# Tuning a nanobody against UPF0102 protein CME36_08435

A cysteine sits in a loop of the target, UPF0102 protein CME36_08435 from Hahellaceae, next to an arginine and close to three isoleucines carried on strands. With a nearby leucine and a lysine on a helix, they form a site that mixes hydrophobic surface with positive charge.

Target sequence: MAHNAEIGTSYERMAADHLRRSGLQIIEHNFRSRSGEIDLICIDQTTIVFVEVKMRSSDSFGGPAAAVTGAKQAKIKRCASFYLTMKNLHRCNCRFDVVAILDAGENPRIEWIQNAF

Starting nanobody: QVQLVESGGGLVQPGGSLRLSCAASRSLILVLEIGWYRQAPGKERESVASHVFGSPPTYADSVKGRFTISRDNAKNTVYLQMNSLKPEDTAVYYCTTEYFVDNQKSWGQGTQVTVSS

Backbone model:
Amino acid sequence: MAHNAEIGTSYERMAADHLRRSGLQIIEHNFRSRSGEIDLICIDQTTIVFVEVKMRSSDSFGGPAAAVTGAKQAKIKRCASFYLTMKNLHRCNCRFDVVAILDAGENPRIEWIQNAF
Amino acid sequence: QVQLVESGGGLVQPGGSLRLSCAASRSLILVLEIGWYRQAPGKERESVASHVFGSPPTYADSVKGRFTISRDNAKNTVYLQMNSLKPEDTAVYYCTTEYFVDNQKSWGQGTQVTVSS
Repeated sequence: MAHNAEIGTSYERMAADHLRRSGLQIIEHNFRSRSGEIDLICIDQTTIVFVEVKMRSSDSFGGPAAAVTGAKQAKIKRCASFYLTMKNLHRCNCRFDVVAILDAGENPRIEWIQNAF
Repeated sequence: QVQLVESGGGLVQPGGSLRLSCAASRSLILVLEIGWYRQAPGKERESVASHVFGSPPTYADSVKGRFTISRDNAKNTVYLQMNSLKPEDTAVYYCTTEYFVDNQKSWGQGTQVTVSS
């Protein structure tokens, strides 16, 4: 439990750093609601960006790094809707991105997929 | 805590114009909402103009078409352009901000606007 939480936090930190270097501003880490959770919430100019961070252990699964199950997508969208309502941002543009981190040992690779779902 | 300092108030004749400025001590990049309120003697404080991230500005009905909220992020300054001023616009005007991570609205000390012959 604690070991897995530390690994997940490390990957989320790597994703956040990548997004910052790309010009995004991080406004929330690990936002939770009764409907679900969102790993990172960012601003890209005037767009709110909801980010799911995925960890992959092998490049052999090189299928869509953006693949987030339909059930997971629905949870993320419900949680995002709650966030937007809570902040009175219902008229703001938003998008859903995925940051896939492929851990092939000590040299993880980061793929940032904008508008992934 | 952000500090907000308003300036640009004064005495002006009916039909005149003023531009209020509000200097913020923090960057405005992560601001969820900027706003202007006013309070006339003996009245409750009322919202005059508001600009929520990613949405068009909104205005009180009494000032629509005459007042414009804006900002200059490079100067960390919020503005209220007030045209076609009327005696009923006489009030102390307060600048406000709310940041994405804050749970509270921040207020300036106010600047007096008096519209009189």

All structures here are modeled, so read every effect on binding as a prediction, not a measurement. Numbering runs sequentially along each chain and follows no antibody scheme.

At the start, the binder's Phe53 in CDR2 and Phe100 in CDR3 both rest on the target's Ile43 and Ile48. From CDR1, Leu30 meets the target's Gln25, and Leu32 meets its Lys87 and Leu89. Every mutation is in the binder, and each variant is built on and compared with the current lead, the best design so far.

## Leucine in place of Ile29, glutamine in place of Glu98

Ile29 in CDR1 only grazes the target's Gln25 and Ile43, and Glu98 in CDR3 makes no lasting contact. Seemingly, this variant's predicted affinity is about the same as that of the starting design, which remains the lead.

Neither new residue engages the target steadily, so there is probably little to gain or lose.

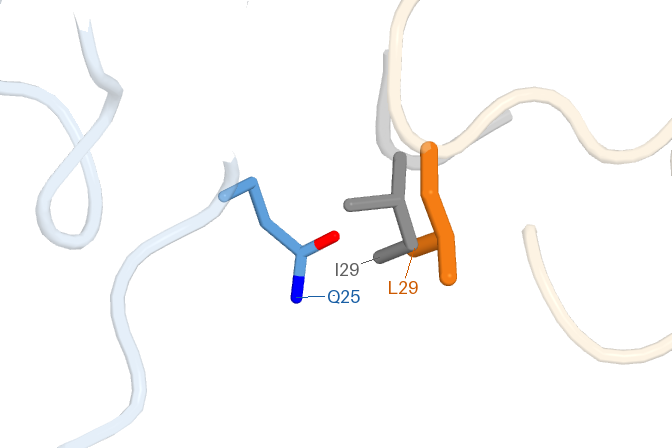
Leucine in place of Ile29 near the target's Gln25, with the old side chain gray, the new one orange and target residues blue. The close-ups each come from a single predicted structure, whose polar contacts are dashed; the text goes by what most predictions agree on, which may be fewer bonds.

## Threonine in place of both Leu30 and Val101

Leu30 lies against the target's Gln25, while Val101 in CDR3 brushes its Ile27. Under these mutations, modeled binding is better, and the variant becomes the current lead.

Both threonines keep those contacts, and Phe53 now also reaches the target's Thr47. Small polar side chains may suit the edge of the hydrophobic patch, though neither mutation can be credited alone.

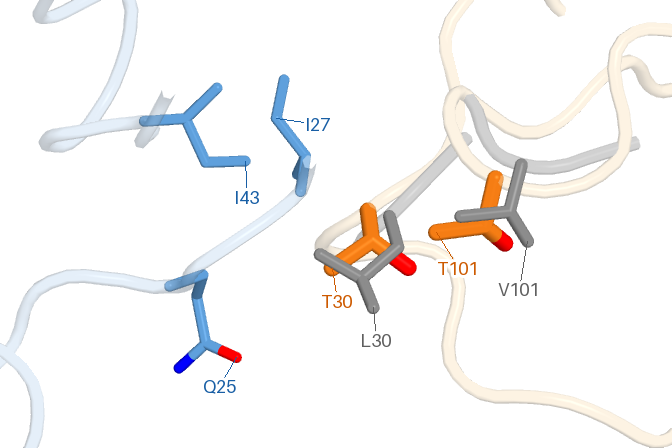
Threonine in place of Leu30 and Val101, with the target's Gln25, Ile27 and Ile43.

## Glutamate in place of Ile29, alanine in place of Phe53

Ile29 is peripheral, whereas Phe53 nestles among the target's Ile43, Gln45, Thr46, Thr47, Ile48 and Cys92. This variant's binding is predicted to be far weaker than the current lead's.

No reliable bound arrangement emerges. Alanine cannot fill the ring's space, which is the likely cause, although the new charge at 29 may contribute.

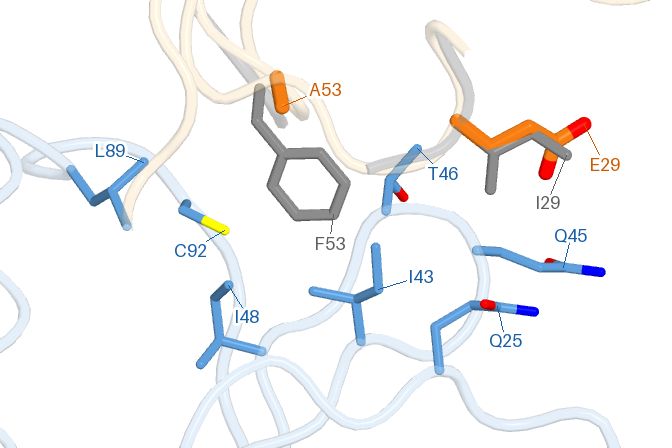
Alanine in place of Phe53 and glutamate in place of Ile29, overlaid on the lead's pose by the target's Gln25, Ile43 and Ile48.

## Phenylalanine in place of Gly54, glutamate in place of Phe100

Gly54 in CDR2 skims the target's Thr46, Arg91 and Cys92. Phe100 covers the target's Ile27, Ile43 and Ile48, and its backbone hydrogen-bonds to Lys87. The variant's computed affinity appears far lower than the lead's.

The nanobody cannot be placed with confidence. Burying a carboxylate against isoleucines is probably costly, and a ring at 54 may crowd the loop.

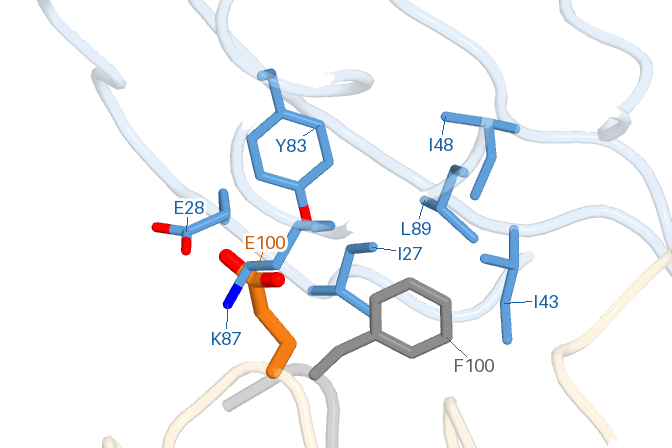
Glutamate in place of Phe100, overlaid on the lead's pose by the target's Ile27, Ile43, Ile48 and Lys87.

## Isoleucine in place of Val52, glutamine in place of Gly54, leucine in place of Ser55

All three CDR2 residues lightly touch a target loop: Val52 at Asn88 and Leu89, Gly54 and Ser55 at Arg91 and Cys92. With these mutations, predicted binding is far worse.

Gln54 settles on the target's Thr46, Leu55 on its Arg91 and Cys92, and Phe100 gains its Leu89, while Phe53 loses its Thr47. The added contacts do not explain the drop, and they show that more packing need not mean a better design.

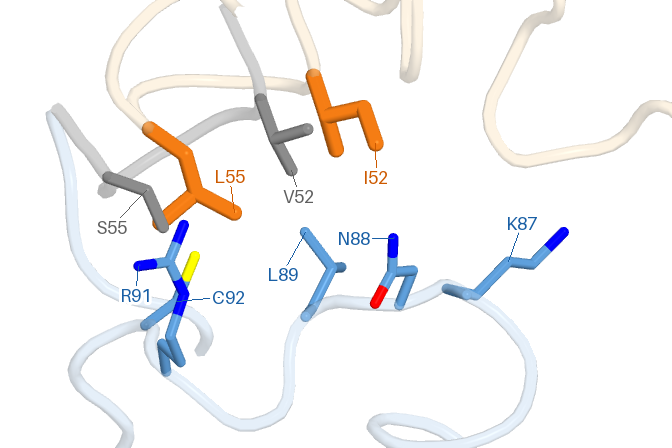
Leucine in place of Ser55 and isoleucine in place of Val52, with the target's Asn88, Leu89, Arg91 and Cys92.

## Leucine in place of Ile29, serine in place of Val52, glutamate in place of Ser55

Ile29 sits at the fringe of the target's strands, and Val52 and Ser55 only skirt its Arg91 loop. Here the modeled binding is stronger than that of the current lead, and all three mutations are carried forward.

Glu55 lies against the target's Leu89 and Arg91 and hydrogen-bonds to the backbone of His90, Arg91 and Cys92. Leu29 and Ser52 make only faint contact. Phe100 gains the target's Leu89, while Phe53 gives up its Cys92. A carboxylate suits backbone NH groups beside an arginine, so Glu55 is the plausible source of the gain, although it is not tested alone.

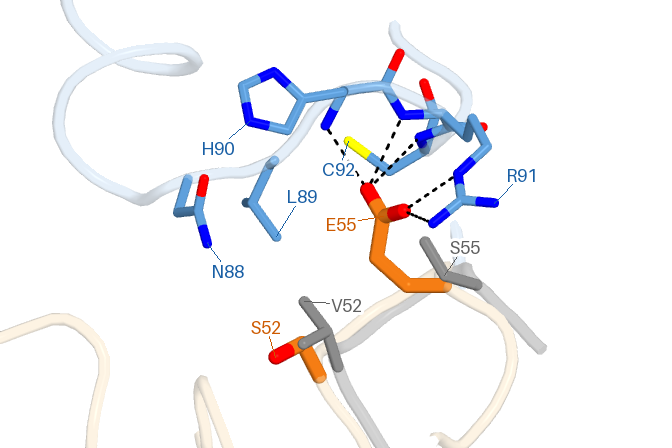
Glutamate in place of Ser55 and serine in place of Val52, with the target's loop from Asn88 to Cys92.

## Tyrosine in place of Leu29, serine in place of Phe53

Leu29 just reaches the target's Ile43, while Phe53 presses on its Ile43, Thr46, Thr47 and Ile48. Predicted affinity seems far lower than the lead's.

The model finds no dependable complex. Small, polar serine presumably leaves the isoleucines uncovered, though the tyrosine's effect cannot be separated.

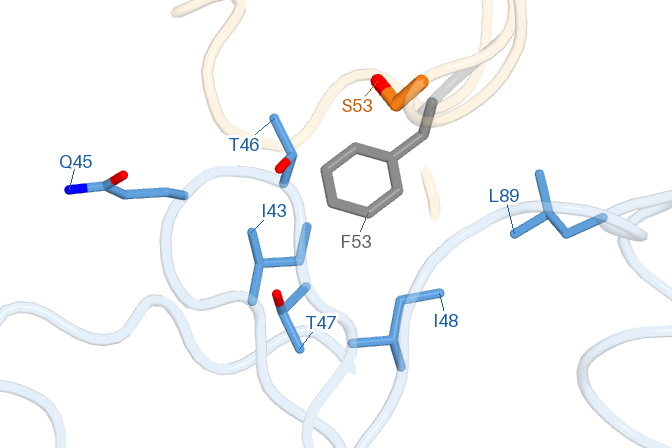
Serine in place of Phe53, overlaid on the lead's pose by the target's Ile43, Thr46, Thr47 and Ile48.

## Asparagine in place of Leu29, methionine in place of Gly54, leucine in place of Phe100

Leu29 and Gly54 make glancing contacts, but Phe100 spans the target's three isoleucines and Leu89. Under this combination, binding is expected to be far worse.

The binder's position becomes uncertain. Leucine is hydrophobic but may lack the reach of an aromatic ring, and either accompanying mutation could also be responsible.

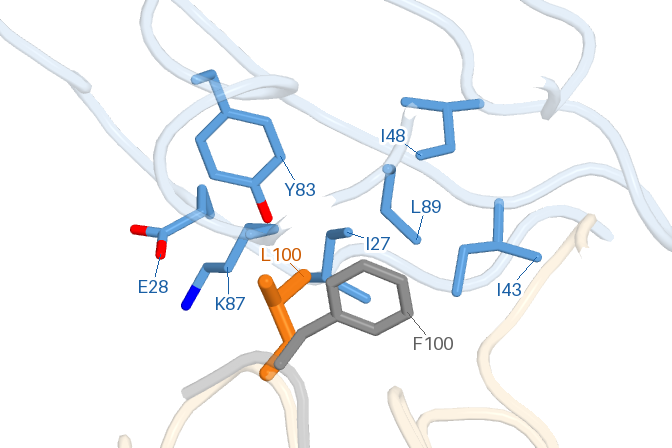
Leucine in place of Phe100, overlaid on the lead's pose by the target's Ile27, Ile43, Ile48 and Leu89.

## Arginine in place of Leu29, proline in place of Gly54, serine in place of Thr101

Leu29 grazes the target's Ile43, Gly54 its Arg91 and Cys92, and Thr101 its Ile27. For this variant, computed binding is far weaker than the current lead's.

No convincing complex forms, which the loss of such light contacts does not explain. Proline may distort the backbone beside Phe53, or arginine may sit poorly near the hydrophobic patch.

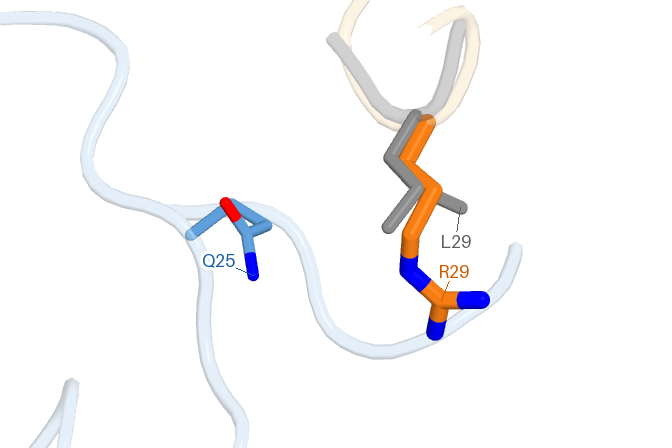
Arginine in place of Leu29, overlaid on the lead's pose by the target's Gln25.

## Tyrosine in place of Gly54, lysine in place of Glu55

Gly54 hardly meets the target's Arg91 loop, whereas Glu55 hydrogen-bonds to its backbone. The variant's modeled affinity looks lower than the lead's.

Tyr54 spreads over the target's Thr46, Leu89, Arg91 and Cys92, but Lys55 finds no stable partner. Phe53 trades the target's Thr47 for Cys92, and the binder's Leu32 and Pro56 lose their packing against Lys87 and Arg91, respectively. The new ring apparently cannot offset these losses and the missing hydrogen bonds.

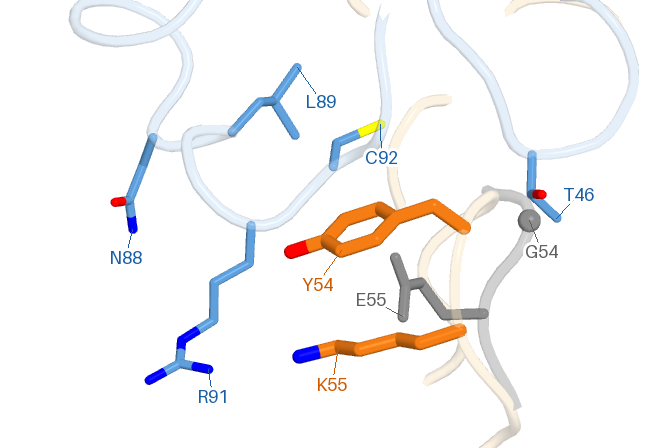
Lysine in place of Glu55 and tyrosine in place of Gly54 near the target's Thr46, Leu89 and Arg91, with the lead overlaid on the new pose.

## Glutamate in place of Leu32, tyrosine in place of Phe53, alanine in place of Pro56

Leu32 leans on the target's Lys87 and Leu89, Phe53 on the patch around its Ile48, and Pro56 in CDR2 on its Arg91. With these mutations, predicted binding is far worse.

There is no trustworthy arrangement to inspect. A charge at 32 and a hydroxyl at 53 both bring polarity into largely nonpolar contacts, a possible reason for the loss.

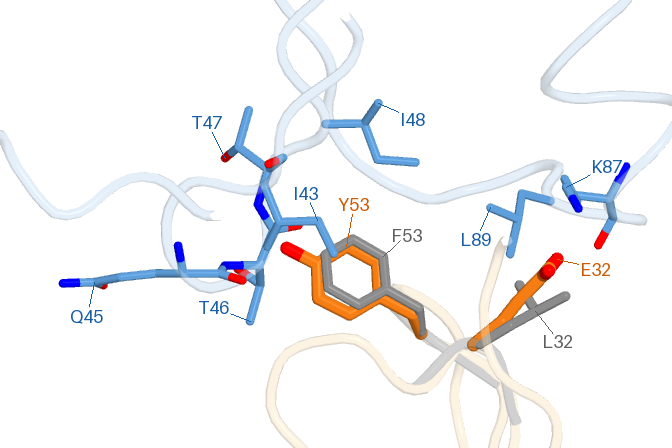
Tyrosine in place of Phe53 and glutamate in place of Leu32, overlaid on the lead's pose by the target's Ile48, Lys87 and Leu89.

## Tryptophan in place of both Leu32 and Gly54, glutamine in place of Glu55

Leu32 and Glu55 both contact the target's Leu89, while Gly54 skims its Arg91 and Cys92. This variant's expected binding is far weaker than that of the current lead.

The model cannot settle on a placement. Two bulky indoles may not fit, and glutamine lacks the charge that seems to suit the target's loop.

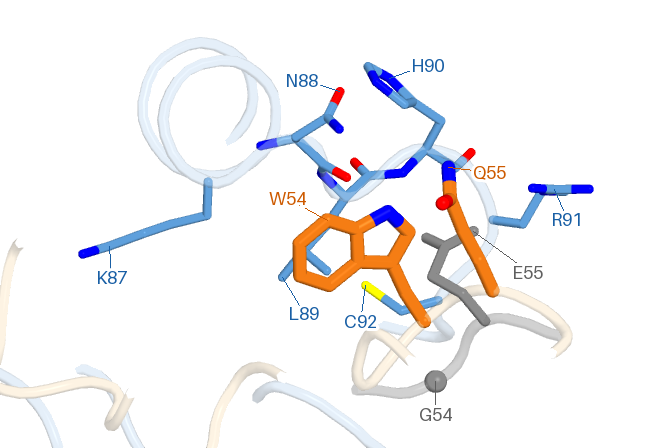
Glutamine in place of Glu55 and tryptophan in place of Gly54, overlaid on the lead's pose by the target's Lys87 through Cys92.

## Leucine in place of Glu33, methionine in place of Ile34, glutamate in place of Asp102

Glu33 and Ile34 in CDR1 have no persistent target contact, and Asp102 in CDR3 only brushes the target's Lys87. Seemingly, predicted affinity is higher, and this variant becomes the current lead.

The new residues touch the target no more than the old ones, although Glu55 now also rests against its Cys92. Their own contacts do not explain the gain, which may come indirectly from loop shape.

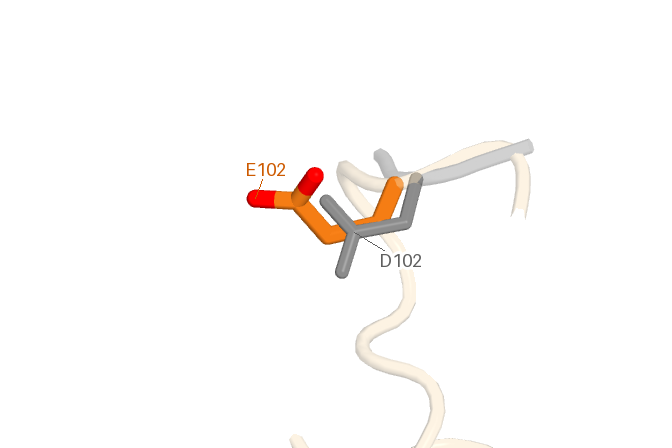
Glutamate in place of Asp102, with no target residue close enough to draw.

## Glutamine in place of Gly54, tyrosine in place of Glu55, valine in place of Pro56

In this lead, Glu55 hydrogen-bonds to the backbone of the target's His90 and Arg91, while Gly54 and Pro56 touch that loop lightly. Under these mutations, computed binding is far worse.

Gln54 hydrogen-bonds to the backbone of the target's Thr46 and meets its Cys92, and Phe53 gains its Leu89. However, Tyr55 only grazes Thr46, and Val56 has no steady contact. Losing the glutamate's hold probably outweighs the additions.

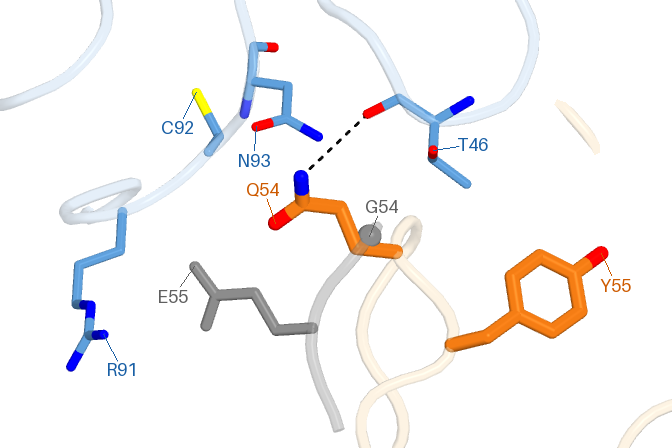
Tyrosine in place of Glu55 and glutamine in place of Gly54 near the target's Thr46, Arg91 and Cys92, with the lead overlaid on the new pose.

## Tyrosine in place of both Leu29 and Phe53, glycine in place of Pro56

Leu29 and Pro56 are marginal contacts, while Phe53 sits against the target's Ile43, Thr46, Thr47 and Ile48. Here modeled binding is far weaker than the current lead's.

As with the earlier Tyr53 variant, no well-defined complex results. This suggests that the hydroxyl fits poorly, but both variants also remove Pro56, which may brace the loop.

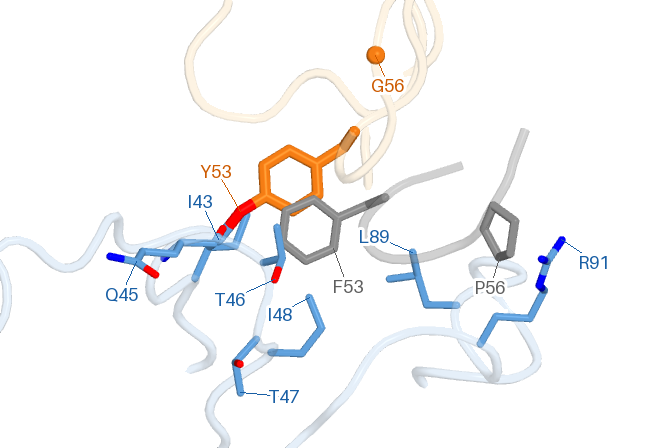
Tyrosine in place of Phe53 and glycine in place of Pro56, with the target's Ile43, Thr46, Ile48 and Arg91.

## Serine in place of Leu32, threonine in place of Ser52, glycine in place of Phe53

Leu32 covers the target's Lys87 and Leu89, Ser52 just reaches that leucine, and Phe53 occupies the patch around its Ile48. The variant's predicted affinity appears far lower than the lead's.

The nanobody has no clear place on the target, most likely because two hydrophobic contacts disappear together.

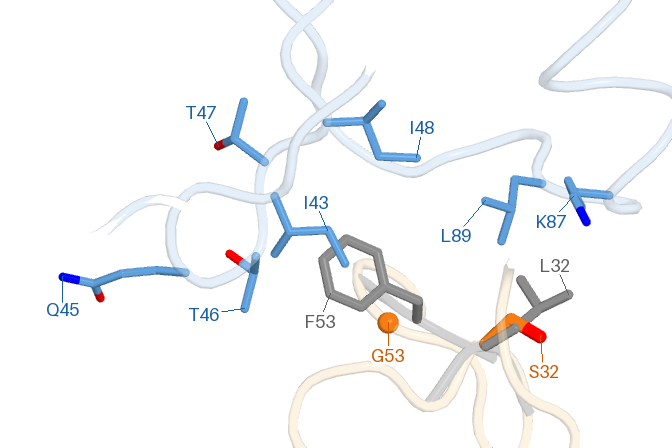
Glycine in place of Phe53 and serine in place of Leu32, overlaid on the lead's pose by the target's Ile48, Lys87 and Leu89.

## The final design

The best design combines Thr30 and Thr101, then Leu29, Ser52 and Glu55, then Leu33, Met34 and Glu102. Its predicted binding is far better than the starting nanobody's, and its interface is modeled with moderate confidence.

Final sequence: QVQLVESGGGLVQPGGSLRLSCAASRSLLTVLLMGWYRQAPGKERESVASHSFGEPPTYADSVKGRFTISRDNAKNTVYLQMNSLKPEDTAVYYCTTEYFTENQKSWGQGTQVTVSS

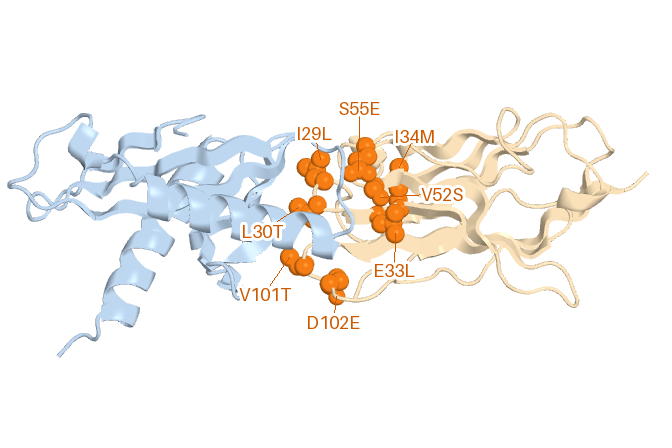
The final complex, with the target pale blue, the binder pale orange and side chains that differ from the start as orange spheres.

## What this target wants from a binder

The predictions favor phenylalanines at binder positions 53 and 100, sharing the target's Ile43 and Ile48, with a backbone hydrogen bond from Phe100 to the target's Lys87. Around them, they favor leucine at 32 against the target's Lys87 and Leu89, threonine at 30 against its Gln25 and Ile27, and glutamate at 55 to accept hydrogen bonds from its His90 and Arg91 backbone.

They disfavor shrinking either phenylalanine or making it more polar, putting polar or very bulky residues at 32, and giving up the carboxylate at 55. Glycine looks safest at 54, since every variant replacing it fares worse, even when it adds contacts. Because the mutations always come in groups, each of these preferences remains an inference.